Q: The target is a GNAT family acetyltransferase from Bacteroidales.

Target sequence: MYPIKLQKTGMLTIQKVTVADCELINKMAGEVFPATYKEILSPEQLDYMMDWMYAPENIRKQMEEEGHVYFIAYKEGKPCGYVSVQQQEKDIFHLQKIYVLPHFQGSHCGSFLFKEAIKYIKEIHPEPCLMELNVNRNNKALQFYQHMGMRKLREGDFPIGNGYYMNDYIMGLDI

Starting minibinder: DREFERILERLYRRHGGNANLVYYYFIQEHSRALDRARRRSRRDYYRLLDYLFDAFMRFMERRGMSKRQYIRPLFN

The two are predicted to dock like this:
Amino acid sequence: MYPIKLQKTGMLTIQKVTVADCELINKMAGEVFPATYKEILSPEQLDYMMDWMYAPENIRKQMEEEGHVYFIAYKEGKPCGYVSVQQQEKDIFHLQKIYVLPHFQGSHCGSFLFKEAIKYIKEIHPEPCLMELNVNRNNKALQFYQHMGMRKLREGDFPIGNGYYMNDYIMGLDI
Amino acid sequence: DREFERILERLYRRHGGNANLVYYYFIQEHSRALDRARRRSRRDYYRLLDYLFDAFMRFMERRGMSKRQYIRPLFN
């Protein structure tokens, strides 16, 4: 009997997160999120968003109360990135987070996380559905999402509380 | 404003209470006014957008939604 089917794709593995991992997610986010947005967002907005999205207690609420499912990818036993998904409608899932730690950027970790998110969605929702995500218009990751087959559905300036906005494209992929 | 309330009620019914879609289309209803404000300044644009968001927020809160329920695009 095989207890686990592991793919050695550059020694990448993935694990579903539990609430015991909220501090690890917070630590990883501290490395990637400010660096990603420091030239797009003010320091004050970054601090607000780091707390709102990534304070360990807020990650816990996302998972326990708001239906977010997180995964952490590991390369050769080291955490290298994370992804989270949330079902928003019967046939719509939102890819809420997808980030690769700076040391592992330019590897296959990003596409691995993206494909594992789709694999998970298909496992819990075999029927056709739409996977959406928000990406800031000035975030260079837009090209990555287009390469993965996503298309722009709409765009807008979306409130995130405290008078702050994100200037986003909404990208979609039929899966 | 009674006009905002009427628009929001229509959109809420149309989109099954999906806060993201209600907000998106509410803003689209005011795209011309937002365009005029943007041509004047970025500050005028966001002042109007804040005003529209406040109307949306009050509408959703009167229906019992919390901030975390209607600010759902926040998490990307």
């Amino acid at each position: 009997m095989y207890p686990i089917k592991l793919q050695k794709t550059g020694m990448l593995t993935i694990q579903k997160v539990t609430v015991a991992d909220c501090e690890l997610i917070n630590k990883m986010a501290g490395e990637v999120f400010p660096a990603t947005y420091k030239e797009i967002l003010s320091p004050e907005q970054l601090d607000y968003m780091m707390d709102w999205m990534y304070a360990p207690e807020n990650i816990r609420k996302q998972m326990e109360e708001e239906g977010h499912v997180y995964f952490i990818a590991y390369k050769e036993g080291k955490p290298c990135g994370y992804v989270s998904v949330q079902q928003q409608e019967k046939d719509i899932f939102h890819l809420q987070k997808i980030y690769v730690l700076p040391h592992f950027q330019g590897s296959h970790c990003g596409s691995f996380l993206f494909k594992e998110a789709i694999k998970y969605i298909k496992e819990i929702h075999p029927e056709p559905c739409l996977m959406e995500l928000n990406v800031n218009r000035n975030n260079k990751a837009l090209q990555f999402y287009q390469h993965m087959g996503m298309r722009k559905l709409r765009e807008g300036d979306f409130p995130i509380g405290n008078g702050y906005y994100m200037n986003d494209y909404i990208m979609g992929l039929d899966i | 404003d009674r006009e905002f309330e009427r628009i929001l009620e229509r959109l809420y019914r149309r989109h099954g209470g999906n806060a993201n879609l209600v907000y998106y289309y509410f803003i689209q209803e005011h795209s011309r006014a937002l365009d005029r404000a943007r041509r004047r300044s970025r500050r005028d644009y966001y002042r109007l957008l804040d005003y529209l968001f406040d109307a949306f927020m009050r509408f959703m809160e009167r229906r019992g939604m919390s901030k975390r329920q209607y600010i759902r695009p926040l998490f990307n």

A: All structures and effects on binding here are computed predictions, not measurements.

Q: Where does the N20L/L21Q/P73N candidate land relative to the start?

A: Above it, by prediction, so it becomes the current lead. In binder helix 4, Pro73 has no steady contact, while Asn73's amide hydrogen-bonds to target Gln88 and Gln96. In helix 2, Leu20 packs against target Phe158, and Gln21 only grazes the surface. The pose shifts, costing binder Arg68 its salt bridge to target Glu66, and no single substitution can take the credit.

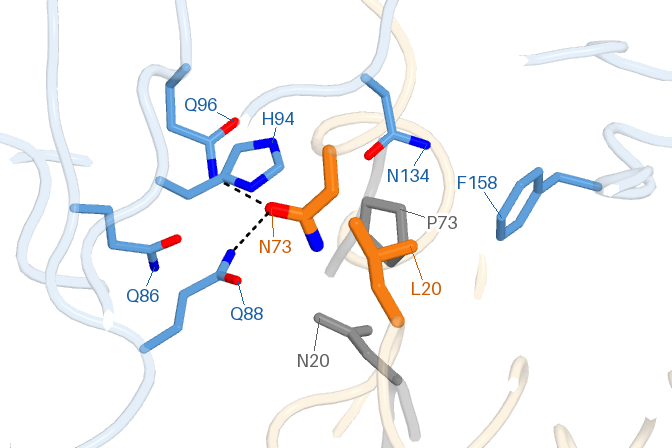
P73N and N20L near target Gln88, Gln96 and Phe158, with old side chains gray, new ones orange and target residues blue. Dashes in these pictures mark polar contacts in a single prediction; some don't hold up in repeat predictions, and the text doesn't count them.

Q: Does Q21H/Y24S/Q69G help or hurt?

A: Neither, as modelled, so the lead stands. Binder His21 adds hydrogen bonds to target Gln88, Glu89 and Glu132, Ser24 trades packing on target Arg154 for a hydrogen bond, and Gly69 hardly touches anything. Lost packing on target Pro159 and Met166 may offset the gains.

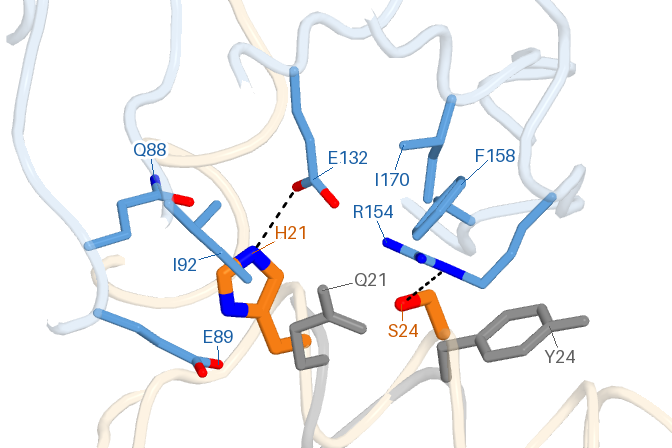
Q21H and Y24S near target Gln88, Glu89, Glu132 and Arg154.

Q: In what direction, if any, would D50L/R68F/N76L move binding?

A: Sharply downward in the prediction, with no reliable pose. In the lead, binder Asp50 hydrogen-bonds to target Tyr165, Arg68 rests on target Trp52, and terminal Asn76 meets target Tyr37, Lys97 and Tyr99. Three polar side chains turn hydrophobic at once, so the blame can't be divided.

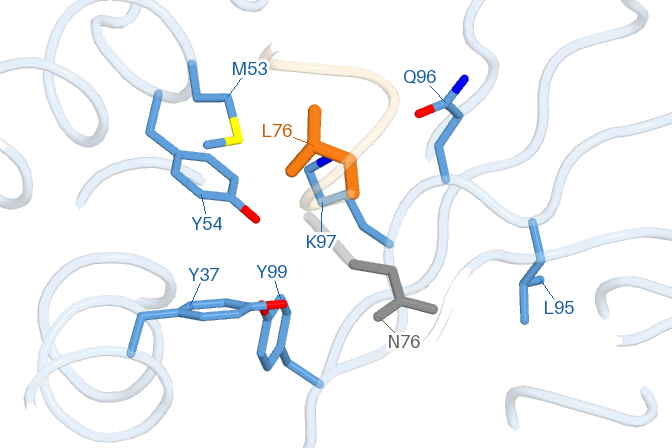
N76L overlaid on the lead's pose near target Tyr37, Lys97 and Tyr99.

Q: Where does L20Y/Q21I/L74V land against the current lead?

A: Far below, with no dependable pose predicted. Binder Leu20 and Leu74, the latter in the terminal loop, both pack on target Phe158. A bulkier tyrosine and a shorter valine may fit that surface poorly, though Ile21 could also contribute.

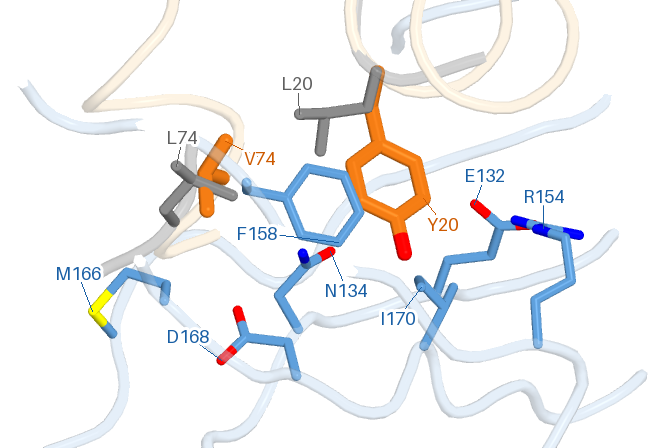
L74V and L20Y overlaid on the lead's pose near target Phe158 and Met166.

Q: Does Q21S/F53L/L74R help or hurt?

A: It is predicted to hurt badly, leaving the pose uncertain. Binder Gln21 has little contact to lose, but Phe53 packs on target Pro159, and Leu74 on target Phe158 and Met166. Shrinking the first of these hydrophobic contacts or putting charge into the second could be responsible.

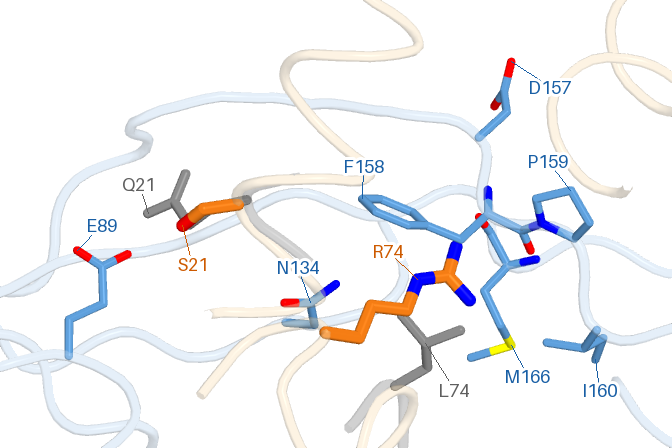
L74R and Q21S overlaid on the lead's pose near target Glu89, Phe158 and Met166.

Q: Which way, if any, would Y45K move binding?

A: Downward, by prediction. In binder helix 3, Tyr45's hydrogen bond to target Asp157 becomes a salt bridge, while binder Leu74 loses target Met166. A flexible lysine may be a poorer partner here than a rigid ring, despite its complementary charge.

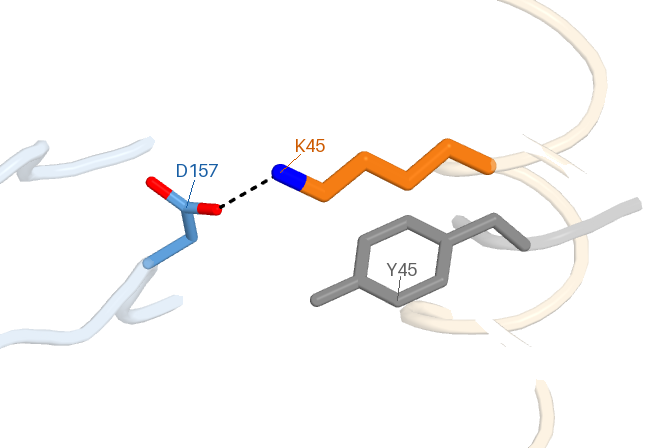
Y45K beside target Asp157.

Q: Where does Y23W land relative to the current lead?

A: Below it, as computed. Like the tyrosine, binder Trp23 in helix 2 hydrogen-bonds to the backbone of target Asp157 and packs on Phe158 and Pro159. Binder Leu49 loses its packing on that aspartate, so the larger ring may disturb its neighbours.

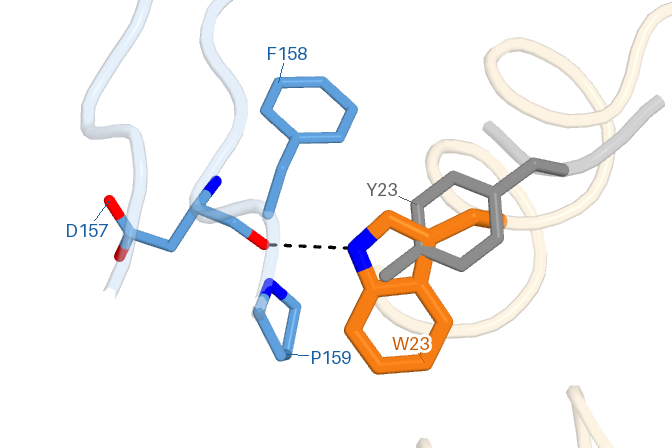
Y23W beside target Asp157, Phe158 and Pro159.

Q: Does F53L alone help or hurt?

A: It hurts greatly in the model, which finds no convincing pose. Binder Phe53, in helix 3, packs against target Pro159. Aromatic faces suit proline rings, and leucine probably can't replace that fit. This substitution could by itself account for the Q21S/F53L/L74R result.

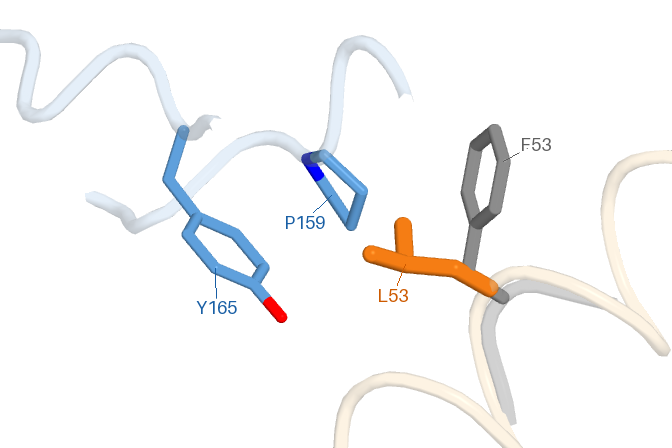
F53L overlaid on the lead's pose near target Pro159 and Tyr165.

Q: In what direction would Y46F shift binding, if at all?

A: The prediction points downward. Binder Phe46 keeps the tyrosine's packing on target Tyr165 and adds Asp157, while binder Leu49 loses target Pro159. The missing hydroxyl has no steady hydrogen bond in the lead, so the contacts don't fully explain the drop.

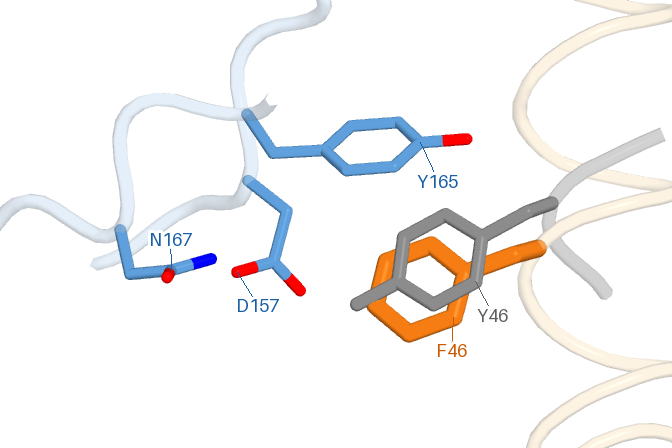
Y46F near target Asp157, Tyr165 and Asn167.

Q: Where does R68L/Q69M/L74R fall relative to the current lead?

A: Far below, without a trustworthy predicted pose. Binder Gln69 has no steady contact, but the candidate replaces Arg68, which lies on target Trp52, and again puts arginine by target Phe158 and Met166. Charge on that hydrophobic patch is a plausible cause, though not an isolated one.

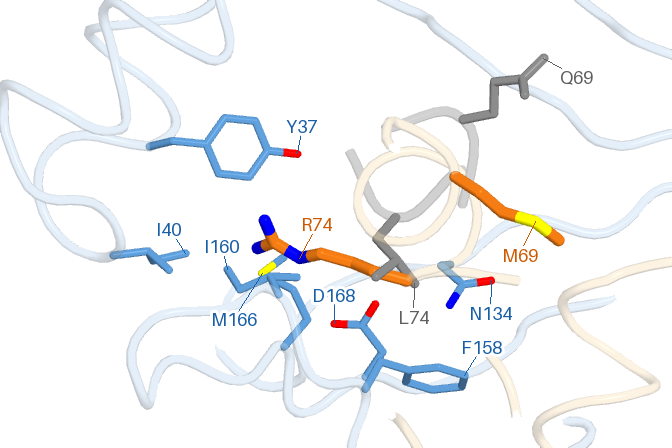
L74R and Q69M overlaid on the lead's pose near target Phe158 and Met166.

Q: Does Y46E/R68K/N76F help or hurt?

A: It is expected to hurt severely, and no clear pose emerges. Binder position 46 loses the ring that packs on target Tyr165, position 68 keeps its charge but changes shape at target Trp52, and position 76 brings bulk to target Lys97. Any of these might matter.

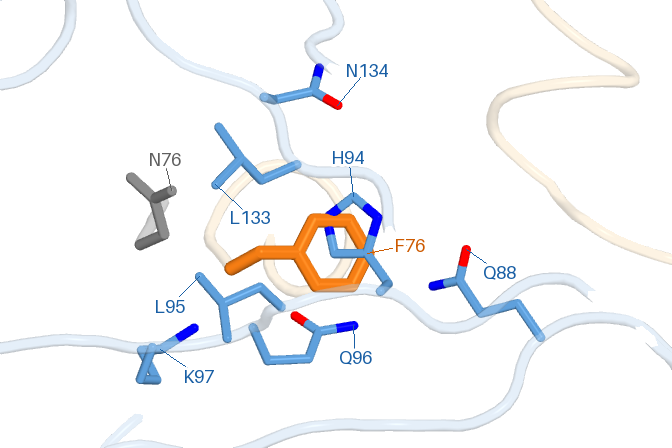
N76F overlaid on the lead's pose near target Leu95, Gln96 and Lys97.

Q: Which way, if any, would L74F move binding?

A: Upward, by prediction, making this candidate the current lead. Binder Phe74 retains the leucine's packing on target Phe158 and Met166, reaches Asn134, and hydrogen-bonds through its backbone to Lys97. Binder Phe75 gains a backbone hydrogen bond to target Tyr99, and Asn76 packs on target Leu133. The larger ring seems to seat the whole tail better, although binder Tyr70 loses its hydrogen bond to target Pro159's backbone.

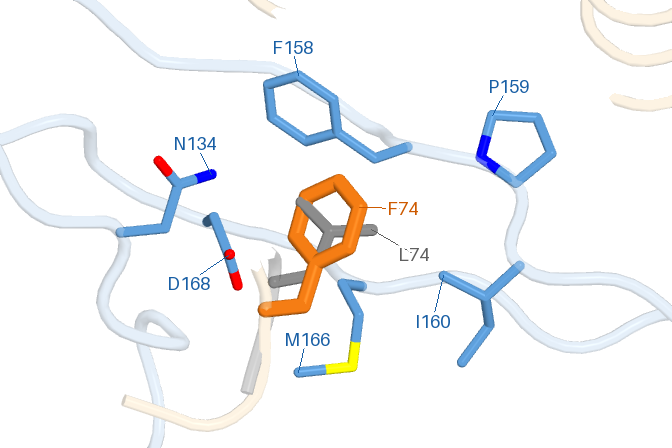
L74F among target Asn134, Phe158 and Met166.

Q: Where does F53M land relative to the current lead?

A: Far below it, as modelled. Binder Met53 still touches target Pro159, but the binder's tail loses contacts with target Leu41, Lys97 and Leu133. Taken with the leucine result, this suggests that position 53 needs a ring, not just a hydrophobic side chain.

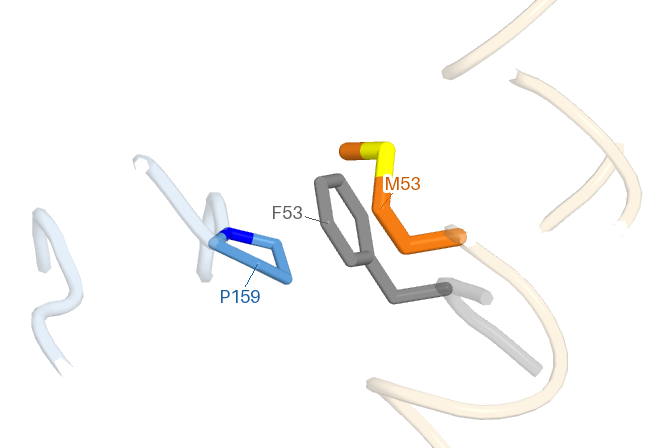
F53M beside target Pro159.

Q: Does Y70F help or hurt?

A: It is predicted to hurt. Either ring in binder helix 4 only brushes target Phe158, so direct contacts explain little. The effect may be indirect, since binder Tyr23 loses target Pro159, and the tail loses contacts with target Lys97 and Leu41.

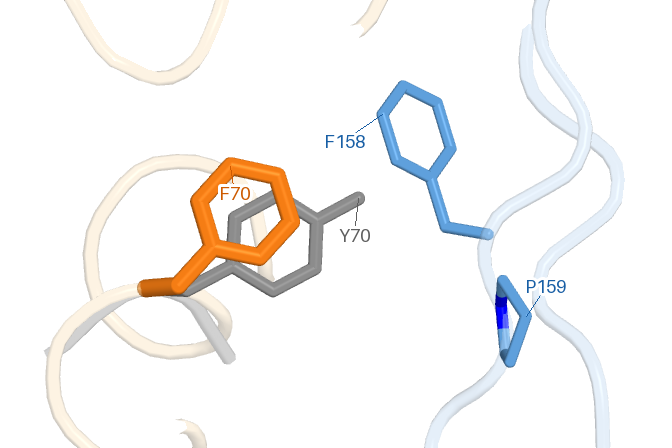
Y70F near target Phe158 and Pro159.

Q: In what direction, if any, would N73R move binding?

A: Downward, as computed, and the pose shifts. Binder Asn73 hydrogen-bonds to target Gln88 and Gln96 through its side chain and to His94 through its backbone. Arg73 holds both glutamines through its backbone instead and loses the histidine bond, while binder Arg72 loses contacts with target Trp52 and Gln62. The compact amide appears to fit this polar strand surface better.

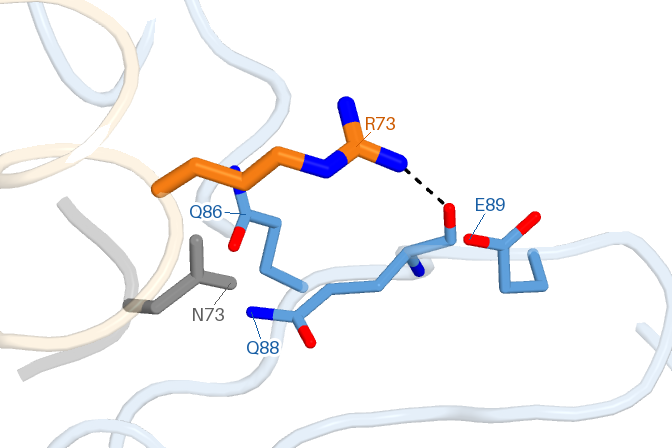
N73R near target Gln86, Gln88 and Glu89, with the old binder overlaid on the new pose.

Q: Where does Q69E/Y70F/F74L land against the current lead?

A: Far below, by prediction. Binder Gln69 packs on target Glu66, but Glu69 loses that contact, perhaps through charge repulsion. Leu74 keeps only target Phe158, which Phe70 now also packs on. Both Y70F and leucine at 74 are already disfavored individually.

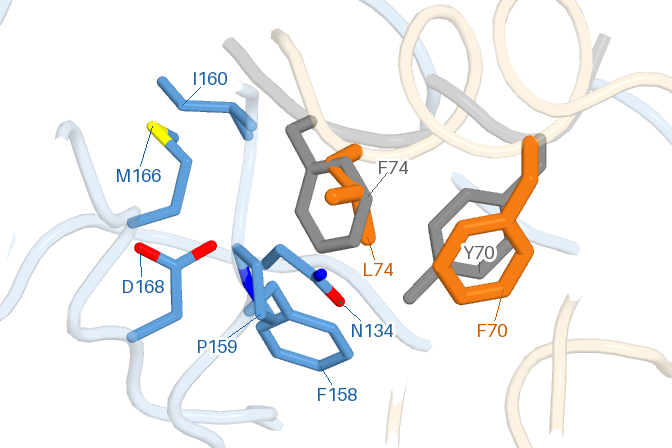
F74L and Y70F near target Asn134, Phe158 and Met166.

Q: Does Y24H/Q69E/F74L help or hurt?

A: It hurts greatly in the model. Binder His24 preserves the packing on target Arg154, but Glu69 has no steady contact, and Leu74 again gives up target Lys97, Asn134 and Met166. The shared Q69E/F74L pair is the likelier cause.

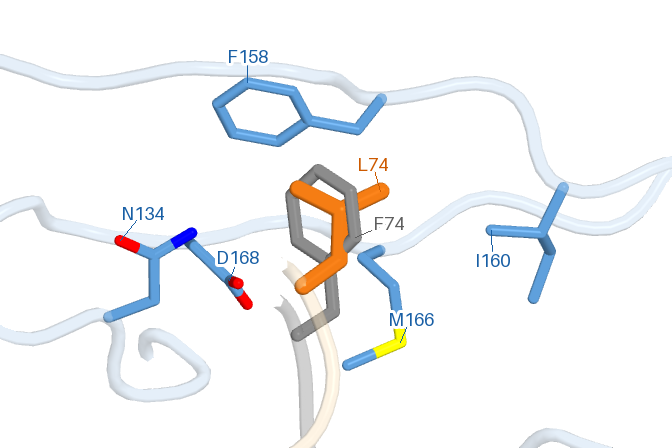
F74L near target Asn134, Phe158 and Met166.

Q: Which way, if any, would L20W/Y23M/R68I move binding?

A: Steeply downward, by prediction. Binder Trp20 turns glancing contacts into packing on target Asn134, Phe158 and Ile170, and Ile68 stays on target Trp52 without the arginine's like charge near Lys61. However, Met23 keeps only target Pro159, dropping the Asp157 backbone bond and Phe158, and binder Asn18 loses target Glu89. These losses may outweigh the gains.

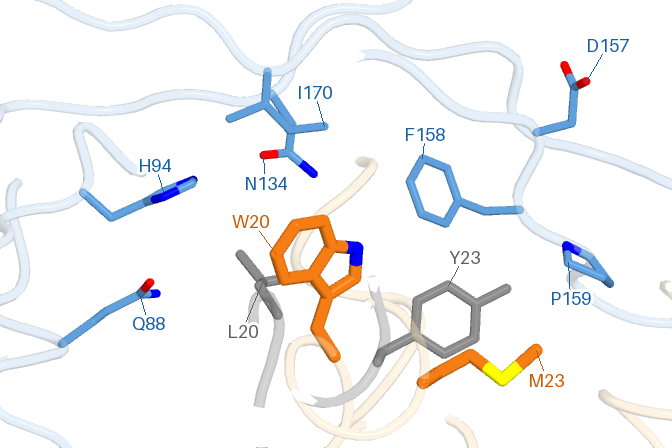
L20W and Y23M near target Asn134, Asp157, Phe158 and Pro159.

Q: Which design is best overall?

A: The one carrying N20L/L21Q/P73N/L74F, which is predicted to bind far better than the start, with a confidently modelled interface.

Final sequence: DREFERILERLYRRHGGNALQVYYYFIQEHSRALDRARRRSRRDYYRLLDYLFDAFMRFMERRGMSKRQYIRNFFN

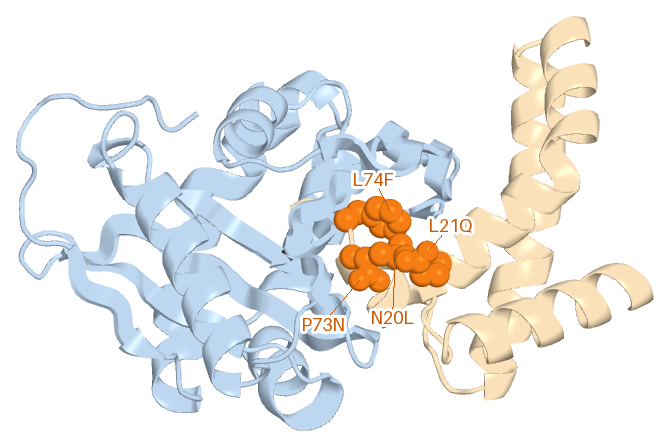
The final complex, with the target pale blue, the binder pale orange and side chains differing from the start as orange spheres.

Q: What does this target want from a binder?

A: The predictions favor aromatic rings around the target's Asp157 to Pro159 stretch and Tyr165: binder tyrosines at 23, 45 and 46, and phenylalanine at 53, supported by Leu49's packing and Asp50's hydrogen bond.

They also favor a closely fitted binder C-terminus. That means a small amide at 73 for target Gln88 and Gln96, and phenylalanine at 74 for target Phe158 and Met166. Binder Phe75 fills a hydrophobic site that includes target Phe33, Tyr37 and Met53, Arg72 pairs with target Glu66, and Asn76 adds hydrogen bonds, though none of these three is varied alone.

The predictions disfavor leucine or methionine at binder position 53, lysine at 45, tryptophan at 23, arginine at 73, and removing the hydroxyl at 46 or 70. Arginine or valine at 74, glutamate at 69 and hydrophobic residues at 76 also look unfavorable, but only on the evidence of combined substitutions.